Reshaping a nanobody against a YafQ family toxin

The target is a type II toxin-antitoxin system YafQ family toxin from Agrilactobacillus fermenti.

Target sequence: MIIKRANSFKRQYKKLKKSGYNMTLLDQAIAAVYYNDRPILKKLKDHPLRGKFNGDRELHIQGDWLLRYNIDADRLTLLLLATGTHRNVLGIE

Starting nanobody, numbered sequentially: QVQLQESGGGLVQAGGSLRLSCAASGNTSSINISGWYRQAPGKEREFVAGIYSAGTYYADSVKGRFTISRDNAKNTVYLQMNSLKPEDTAVYYCAALSIEEVREYWGQGTQVTVSS

Every structure and outcome here was computed, and none was measured in a lab.

The first mutant paired Tyr52→Leu with Tyr57→Phe in the nanobody's CDR2. Tyr52 had rested against target Gln28 and Ala31, while Tyr57 lay on target Tyr35 and Asp37, hydrogen bonding to the latter. The pair was predicted to weaken binding, and no reliable pose emerged. Both hydroxyls and one ring were gone, so the cause was ambiguous.

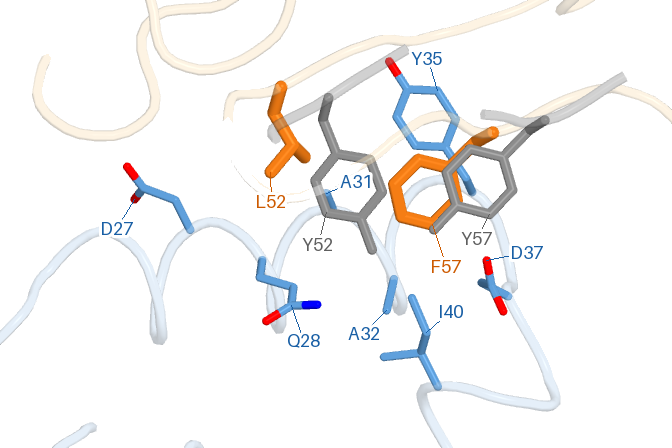
Tyr52→Leu and Tyr57→Phe near target Gln28, Ala31, Tyr35 and Asp37, with old side chains gray, new ones orange and target residues blue. These views use one predicted model apiece and draw its polar contacts as dashes; only those that persist from model to model count as bonds in the text.

Tyr57→Thr changed that same neighbor of target Tyr35 and Asp37, alongside Glu104→Ile at a CDR3 position that grazed target Met1. The swaps were predicted to be harmless, but the starting design remained the incumbent. Thr57 kept only the Tyr35 contact, while the binder's Tyr52 picked up Asp37, perhaps compensating.

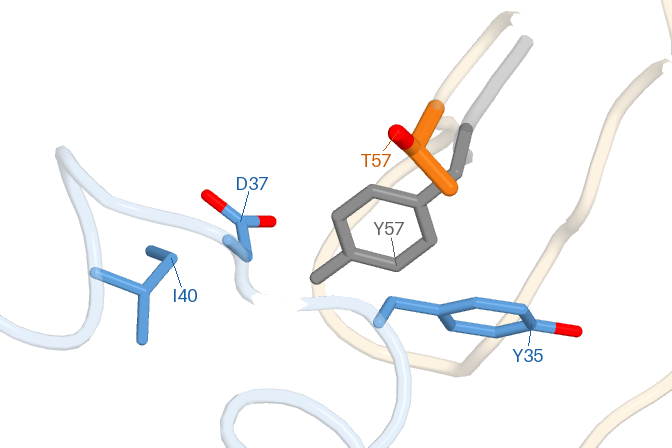
Tyr57→Thr beside target Tyr35, Asp37 and Ile40.

Leu97→Val and Val102→Ala shortened two CDR3 side chains. Leu97 had touched target Ile3 and Tyr34, and Val102 target Ile3 and Arg5. This mutant outperformed in silico and became the incumbent. Val97 retained only Ile3, and Ala102 kept both partners. With no contacts gained, one guess is that smaller side chains let the loop sit more comfortably against the target's strand.

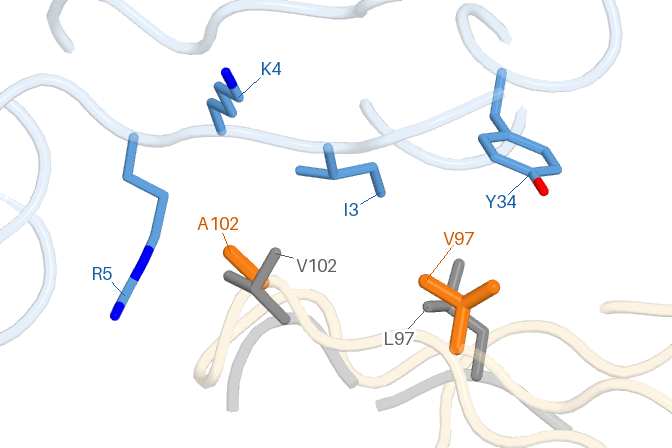
Leu97→Val and Val102→Ala near target Ile3, Arg5 and Tyr34.

Gly50→Ser added a side chain where the binder just brushed target Tyr35. The mutant was expected to be a weaker binder and had no dependable pose. There may be too little room beside that ring even for serine.

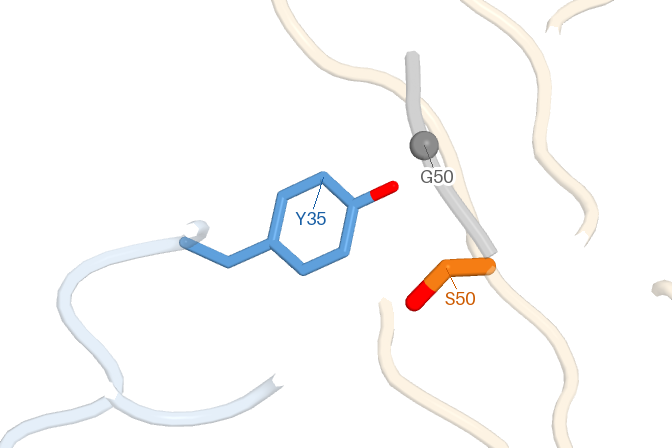
Gly50→Ser next to target Tyr35.

Ile33→Met and Ile99→Gly came next. Ile33, in CDR1, had nestled against target Ala31, Tyr34 and Tyr35, and Ile99 against target Asp27 and Ile30. The mutant was predicted to bind far worse, and could not be placed with confidence. Glycine would strip away hydrophobic packing and loosen CDR3, although methionine may have contributed too.

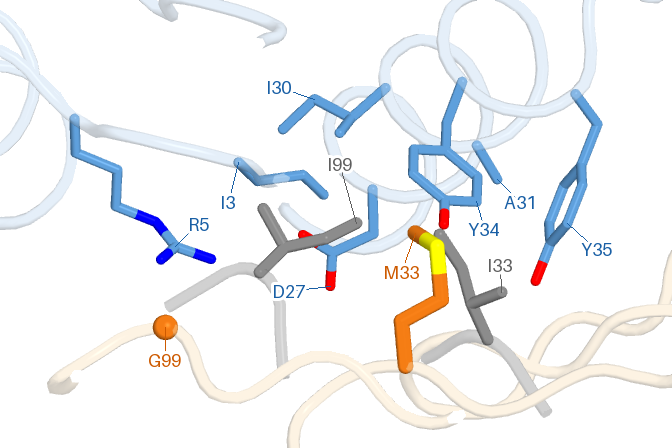
Ile33→Met and Ile99→Gly among target Asp27, Ile30, Ala31, Tyr34 and Tyr35.

Ser34→Thr altered a residue with a backbone hydrogen bond to target Tyr35. Its companion, Glu100→Asp, altered one that had a backbone hydrogen bond to target Arg5, packing with Tyr13 and a salt bridge to Lys17. Together they were predicted to be harmful. Thr34 lost its hydrogen bond, and Asp100 kept everything but the salt bridge, probably being too short to reach. Either loss could have mattered.

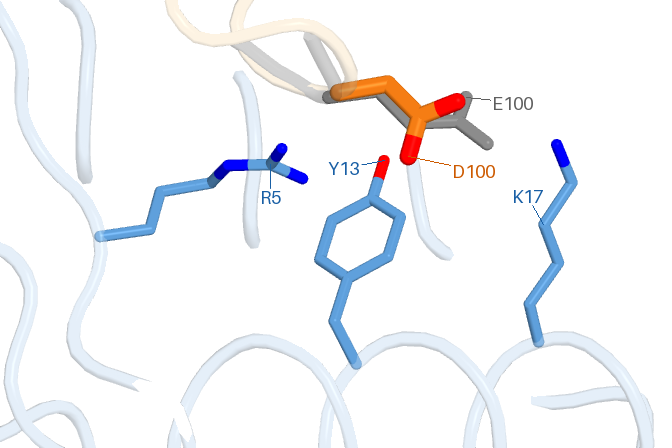
Glu100→Asp near target Arg5, Tyr13 and Lys17.

Tyr57→Lys and Ile99→Met replaced the ring over target Tyr35 and Asp37 and the branched side chain on target Asp27 and Ile30. This combination underperformed in silico, with no trustworthy pose. Long, flexible side chains may suit these spots poorly, even with an acid nearby for lysine.

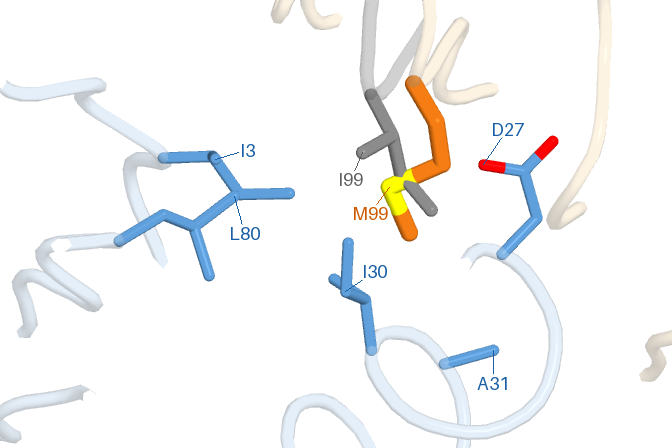
Ile99→Met near target Asp27, Ile30 and Ala31.

Gly55→Asn changed a CDR2 residue with no consistent target contact. The swap was predicted to strengthen binding and was carried forward. Asn55 itself only skimmed target Ile40. However, the binder's Ile51 gained a backbone hydrogen bond to target Tyr35, and its Tyr52 traded contacts with target Tyr35 and Asp37 for a hydrogen bond to the Gln28 backbone. The benefit may have come from the loop resettling.

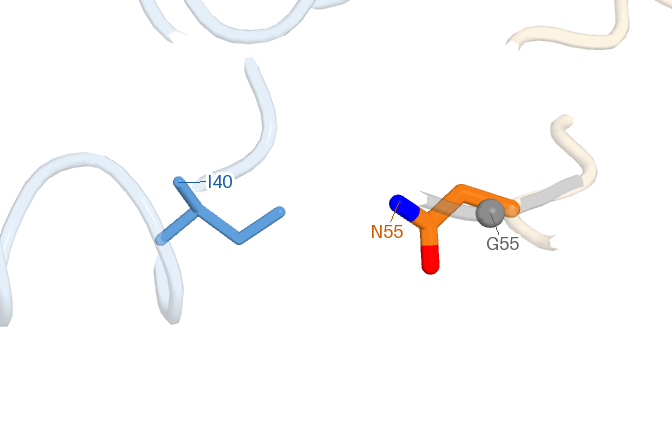
Gly55→Asn beside target Ile40.

Glu100→His tested the partner of target Arg5, Tyr13 and Lys17 by itself. The mutant was predicted to bind worse. His100 preserved the backbone hydrogen bond and the Tyr13 packing but lost the salt bridge. As with aspartate, this suggested that the position needs both glutamate's charge and its length.

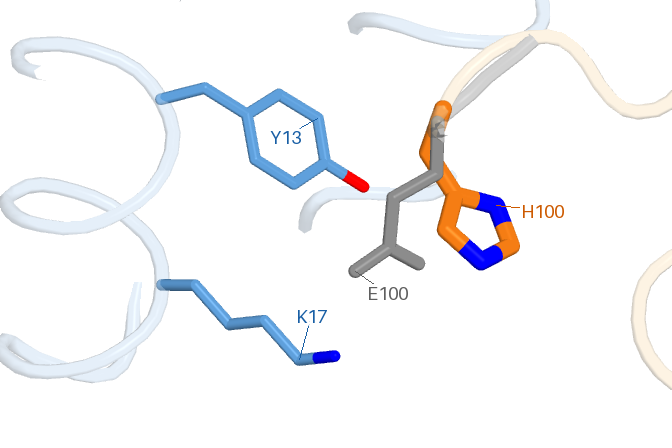
Glu100→His facing target Tyr13 and Lys17.

Ile33→Val trimmed the side chain on target Ala31, Tyr34 and Tyr35, while Tyr52→Glu removed the ring on target Gln28 and Ala31. A much weaker binder was expected, and no credible pose was found. Glutamate was a plausible culprit, since it would replace aromatic packing with negative charge on a face already carrying target Asp27 and Asp37.

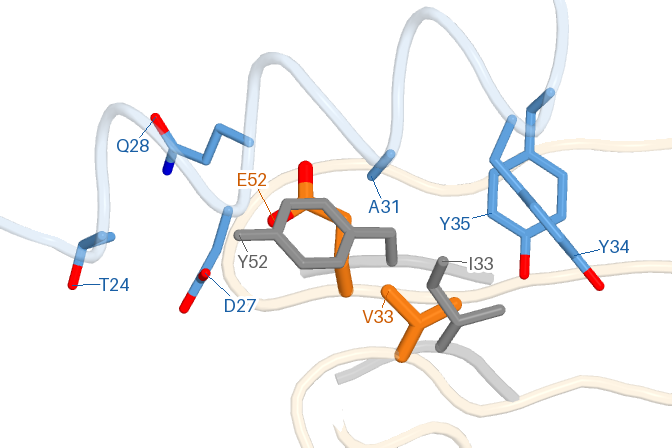
Ile33→Val and Tyr52→Glu near target Asp27, Gln28, Ala31, Tyr34 and Tyr35.

Gly50→Trp and Asn55→Val changed residues in light contact with target Tyr35 and Ile40, respectively. They were predicted to weaken binding sharply, leaving the pose uncertain. If serine was already crowded at position 50, tryptophan would be more so, though valine may also have strained the loop.

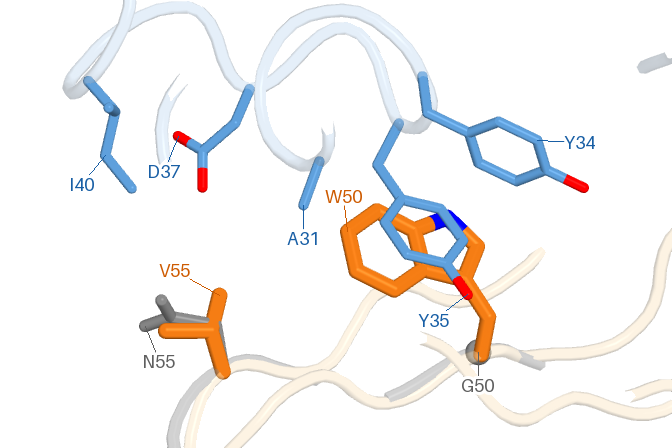
Gly50→Trp and Asn55→Val, laid onto the earlier design's pose, near target Tyr35 and Ile40.

Tyr57→Val, at the contact with target Tyr35 and Asp37, came with Arg103→Lys, which changed a residue without a stable target partner. The pair was predicted to be helpful and gave a new incumbent. Val57 packed against both residues without the old hydrogen bond, and Lys103 stayed clear of the target. The binder's Tyr52 gained packing with target Ala32 and Tyr35, although some hydrogen bonds elsewhere disappeared. A compact neighbor may have given Tyr52 room to settle.

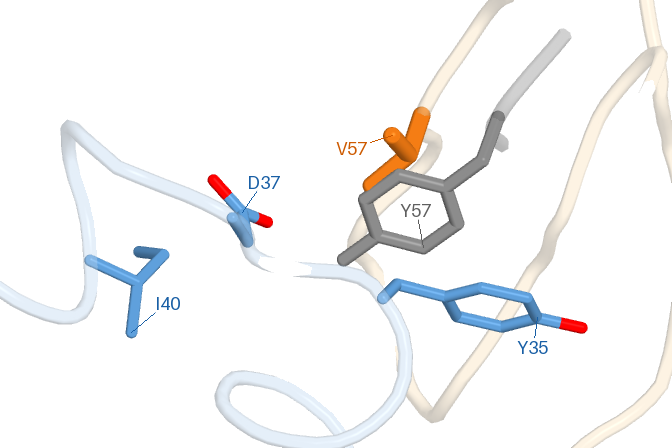
Tyr57→Val beside target Tyr35, Asp37 and Ile40.

Ile33→Ala cut back the side chain on target Ala31, Tyr34 and Tyr35, and Ala54→Val enlarged one with no lasting contact. Predicted binding hardly moved, so the incumbent stayed. Ala33 touched only Tyr35, and Val54 found no partner. New hydrogen bonds, from the binder's Gly35 backbone to target Tyr35 and from its Glu104 to the target's Met1 backbone, may have offset the lost packing.

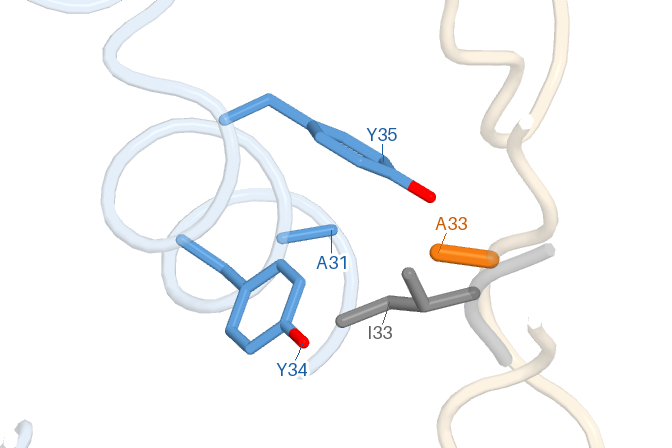
Ile33→Ala near target Ala31, Tyr34 and Tyr35.

Gly35→Gln and Ala102→Asp put polar side chains where the binder had grazed target Tyr35 and packed on target Ile3 and Arg5, respectively. The mutant underperformed badly in silico. Gln35 hydrogen bonded to target Tyr34 and Tyr35, and Asp102 formed a salt bridge with Arg5. Yet Asp102 left Ile3, the binder's Ser34 lost its backbone hydrogen bond, and CDR2 lost packing on target Asp37. The new polar bonds apparently could not make up for a disturbed fit.

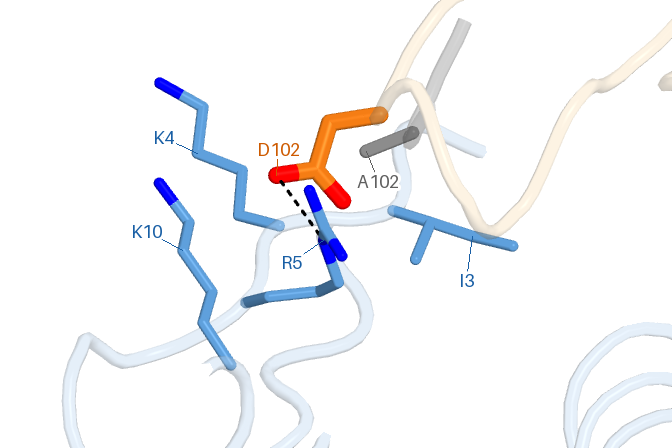
Ala102→Asp near target Ile3 and Arg5.

Ala102→Tyr brought a ring to the site on target Ile3 and Arg5, while Glu104→Leu replaced a residue hydrogen bonded to target Tyr34. These swaps were predicted to be very harmful. Tyr102 additionally reached target Leu80, but Leu104 made only faint contacts, and the binder's Asn32 and Tyr52 lost target Asp27 and Gln28, respectively. The ring may have wedged the binder away from the helix, though the missing hydrogen bond could share the blame.

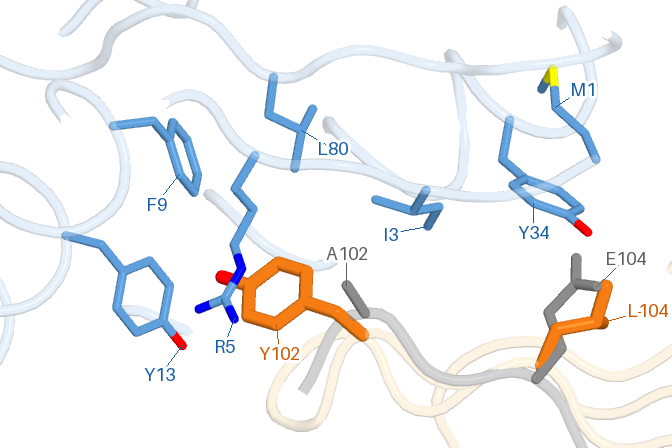
Ala102→Tyr and Glu104→Leu among target Met1, Ile3, Arg5, Tyr34 and Leu80.

Gly50→Trp, at the edge of target Tyr35, was then paired with Tyr52→Phe. Tyr52 by now spanned target Gln28, Ala31, Ala32, Tyr35 and Asp37, with a hydrogen bond to Asp37. The mutant was predicted to bind much worse and lacked a convincing pose. Crowding at position 50 could explain this, leaving the value of the hydroxyl unresolved.

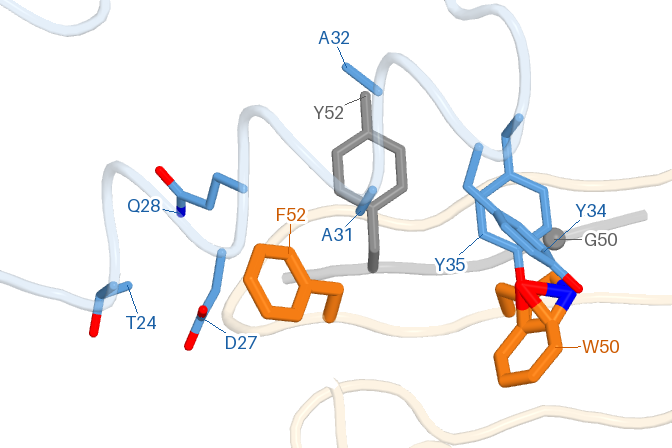
Gly50→Trp and Tyr52→Phe near target Gln28, Ala31, Ala32 and Tyr35.

Ile33→Phe enlarged the residue on target Ala31, Tyr34 and Tyr35, and Ser53→Gly removed a side chain that packed and hydrogen bonded with target Gln28. The mutant was expected to be a stronger binder and took over as the incumbent. Phe33 kept all three partners, Gly53 scarcely touched Gln28, and the binder's Glu104 gained a hydrogen bond to the target's Met1 backbone. An aromatic ring plausibly suits the two tyrosines, but neither swap was tested alone.

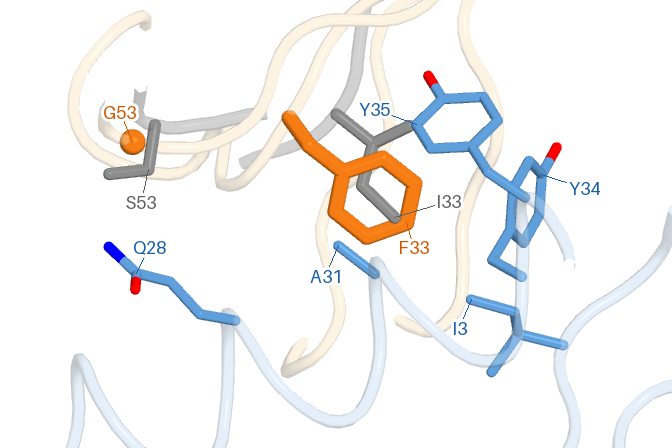
Ile33→Phe and Ser53→Gly near target Gln28, Ala31, Tyr34 and Tyr35.

That mutant was the best overall, carrying Ile33→Phe, Ser53→Gly, Gly55→Asn, Tyr57→Val, Leu97→Val, Val102→Ala and Arg103→Lys. It had a confidently modelled interface and was predicted to bind far better than the starting nanobody.

Final sequence: QVQLQESGGGLVQAGGSLRLSCAASGNTSSINFSGWYRQAPGKEREFVAGIYGANTVYADSVKGRFTISRDNAKNTVYLQMNSLKPEDTAVYYCAAVSIEEAKEYWGQGTQVTVSS

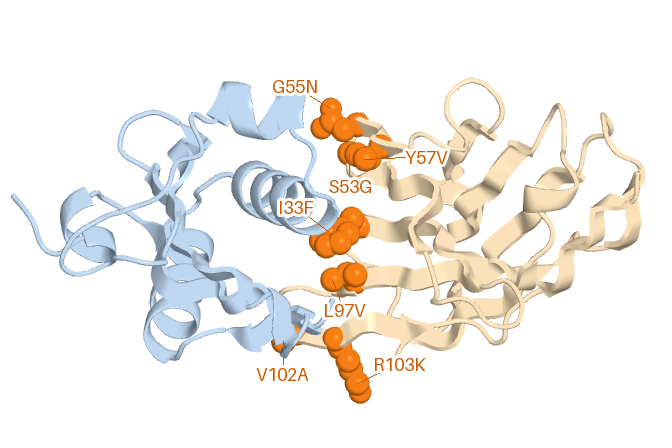
The final complex, with the target pale blue, the binder pale orange and side chains that differ from the start as orange spheres.

The predictions favor a binder that fits closely around target Ala31, Tyr34 and Tyr35. On the nanobody, that means phenylalanine at 33 and 47, tyrosine at 52, compact valines at 57 and 97, and backbone hydrogen bonds from Ser34 and Gly35 to target Tyr35. Asparagine at 55 is favored near target Ile40, and isoleucine at 99 against target Asp27 and Ile30. Position 102 seems best kept small over target Ile3 and Arg5. Among polar contacts, the clearest preference is for Glu100 reaching target Lys17, while the binder's Asn32 and Glu104 add hydrogen bonds to target Asp27 and to Met1 and Tyr34, respectively.

The predictions argue against a side chain at binder position 50 and against losing the salt bridge at 100. More tentatively, since these swaps came in pairs, they disfavor replacing Tyr52 or Ile99, putting glutamine at 35, and adding bulk or negative charge at 102, even when it creates new contacts.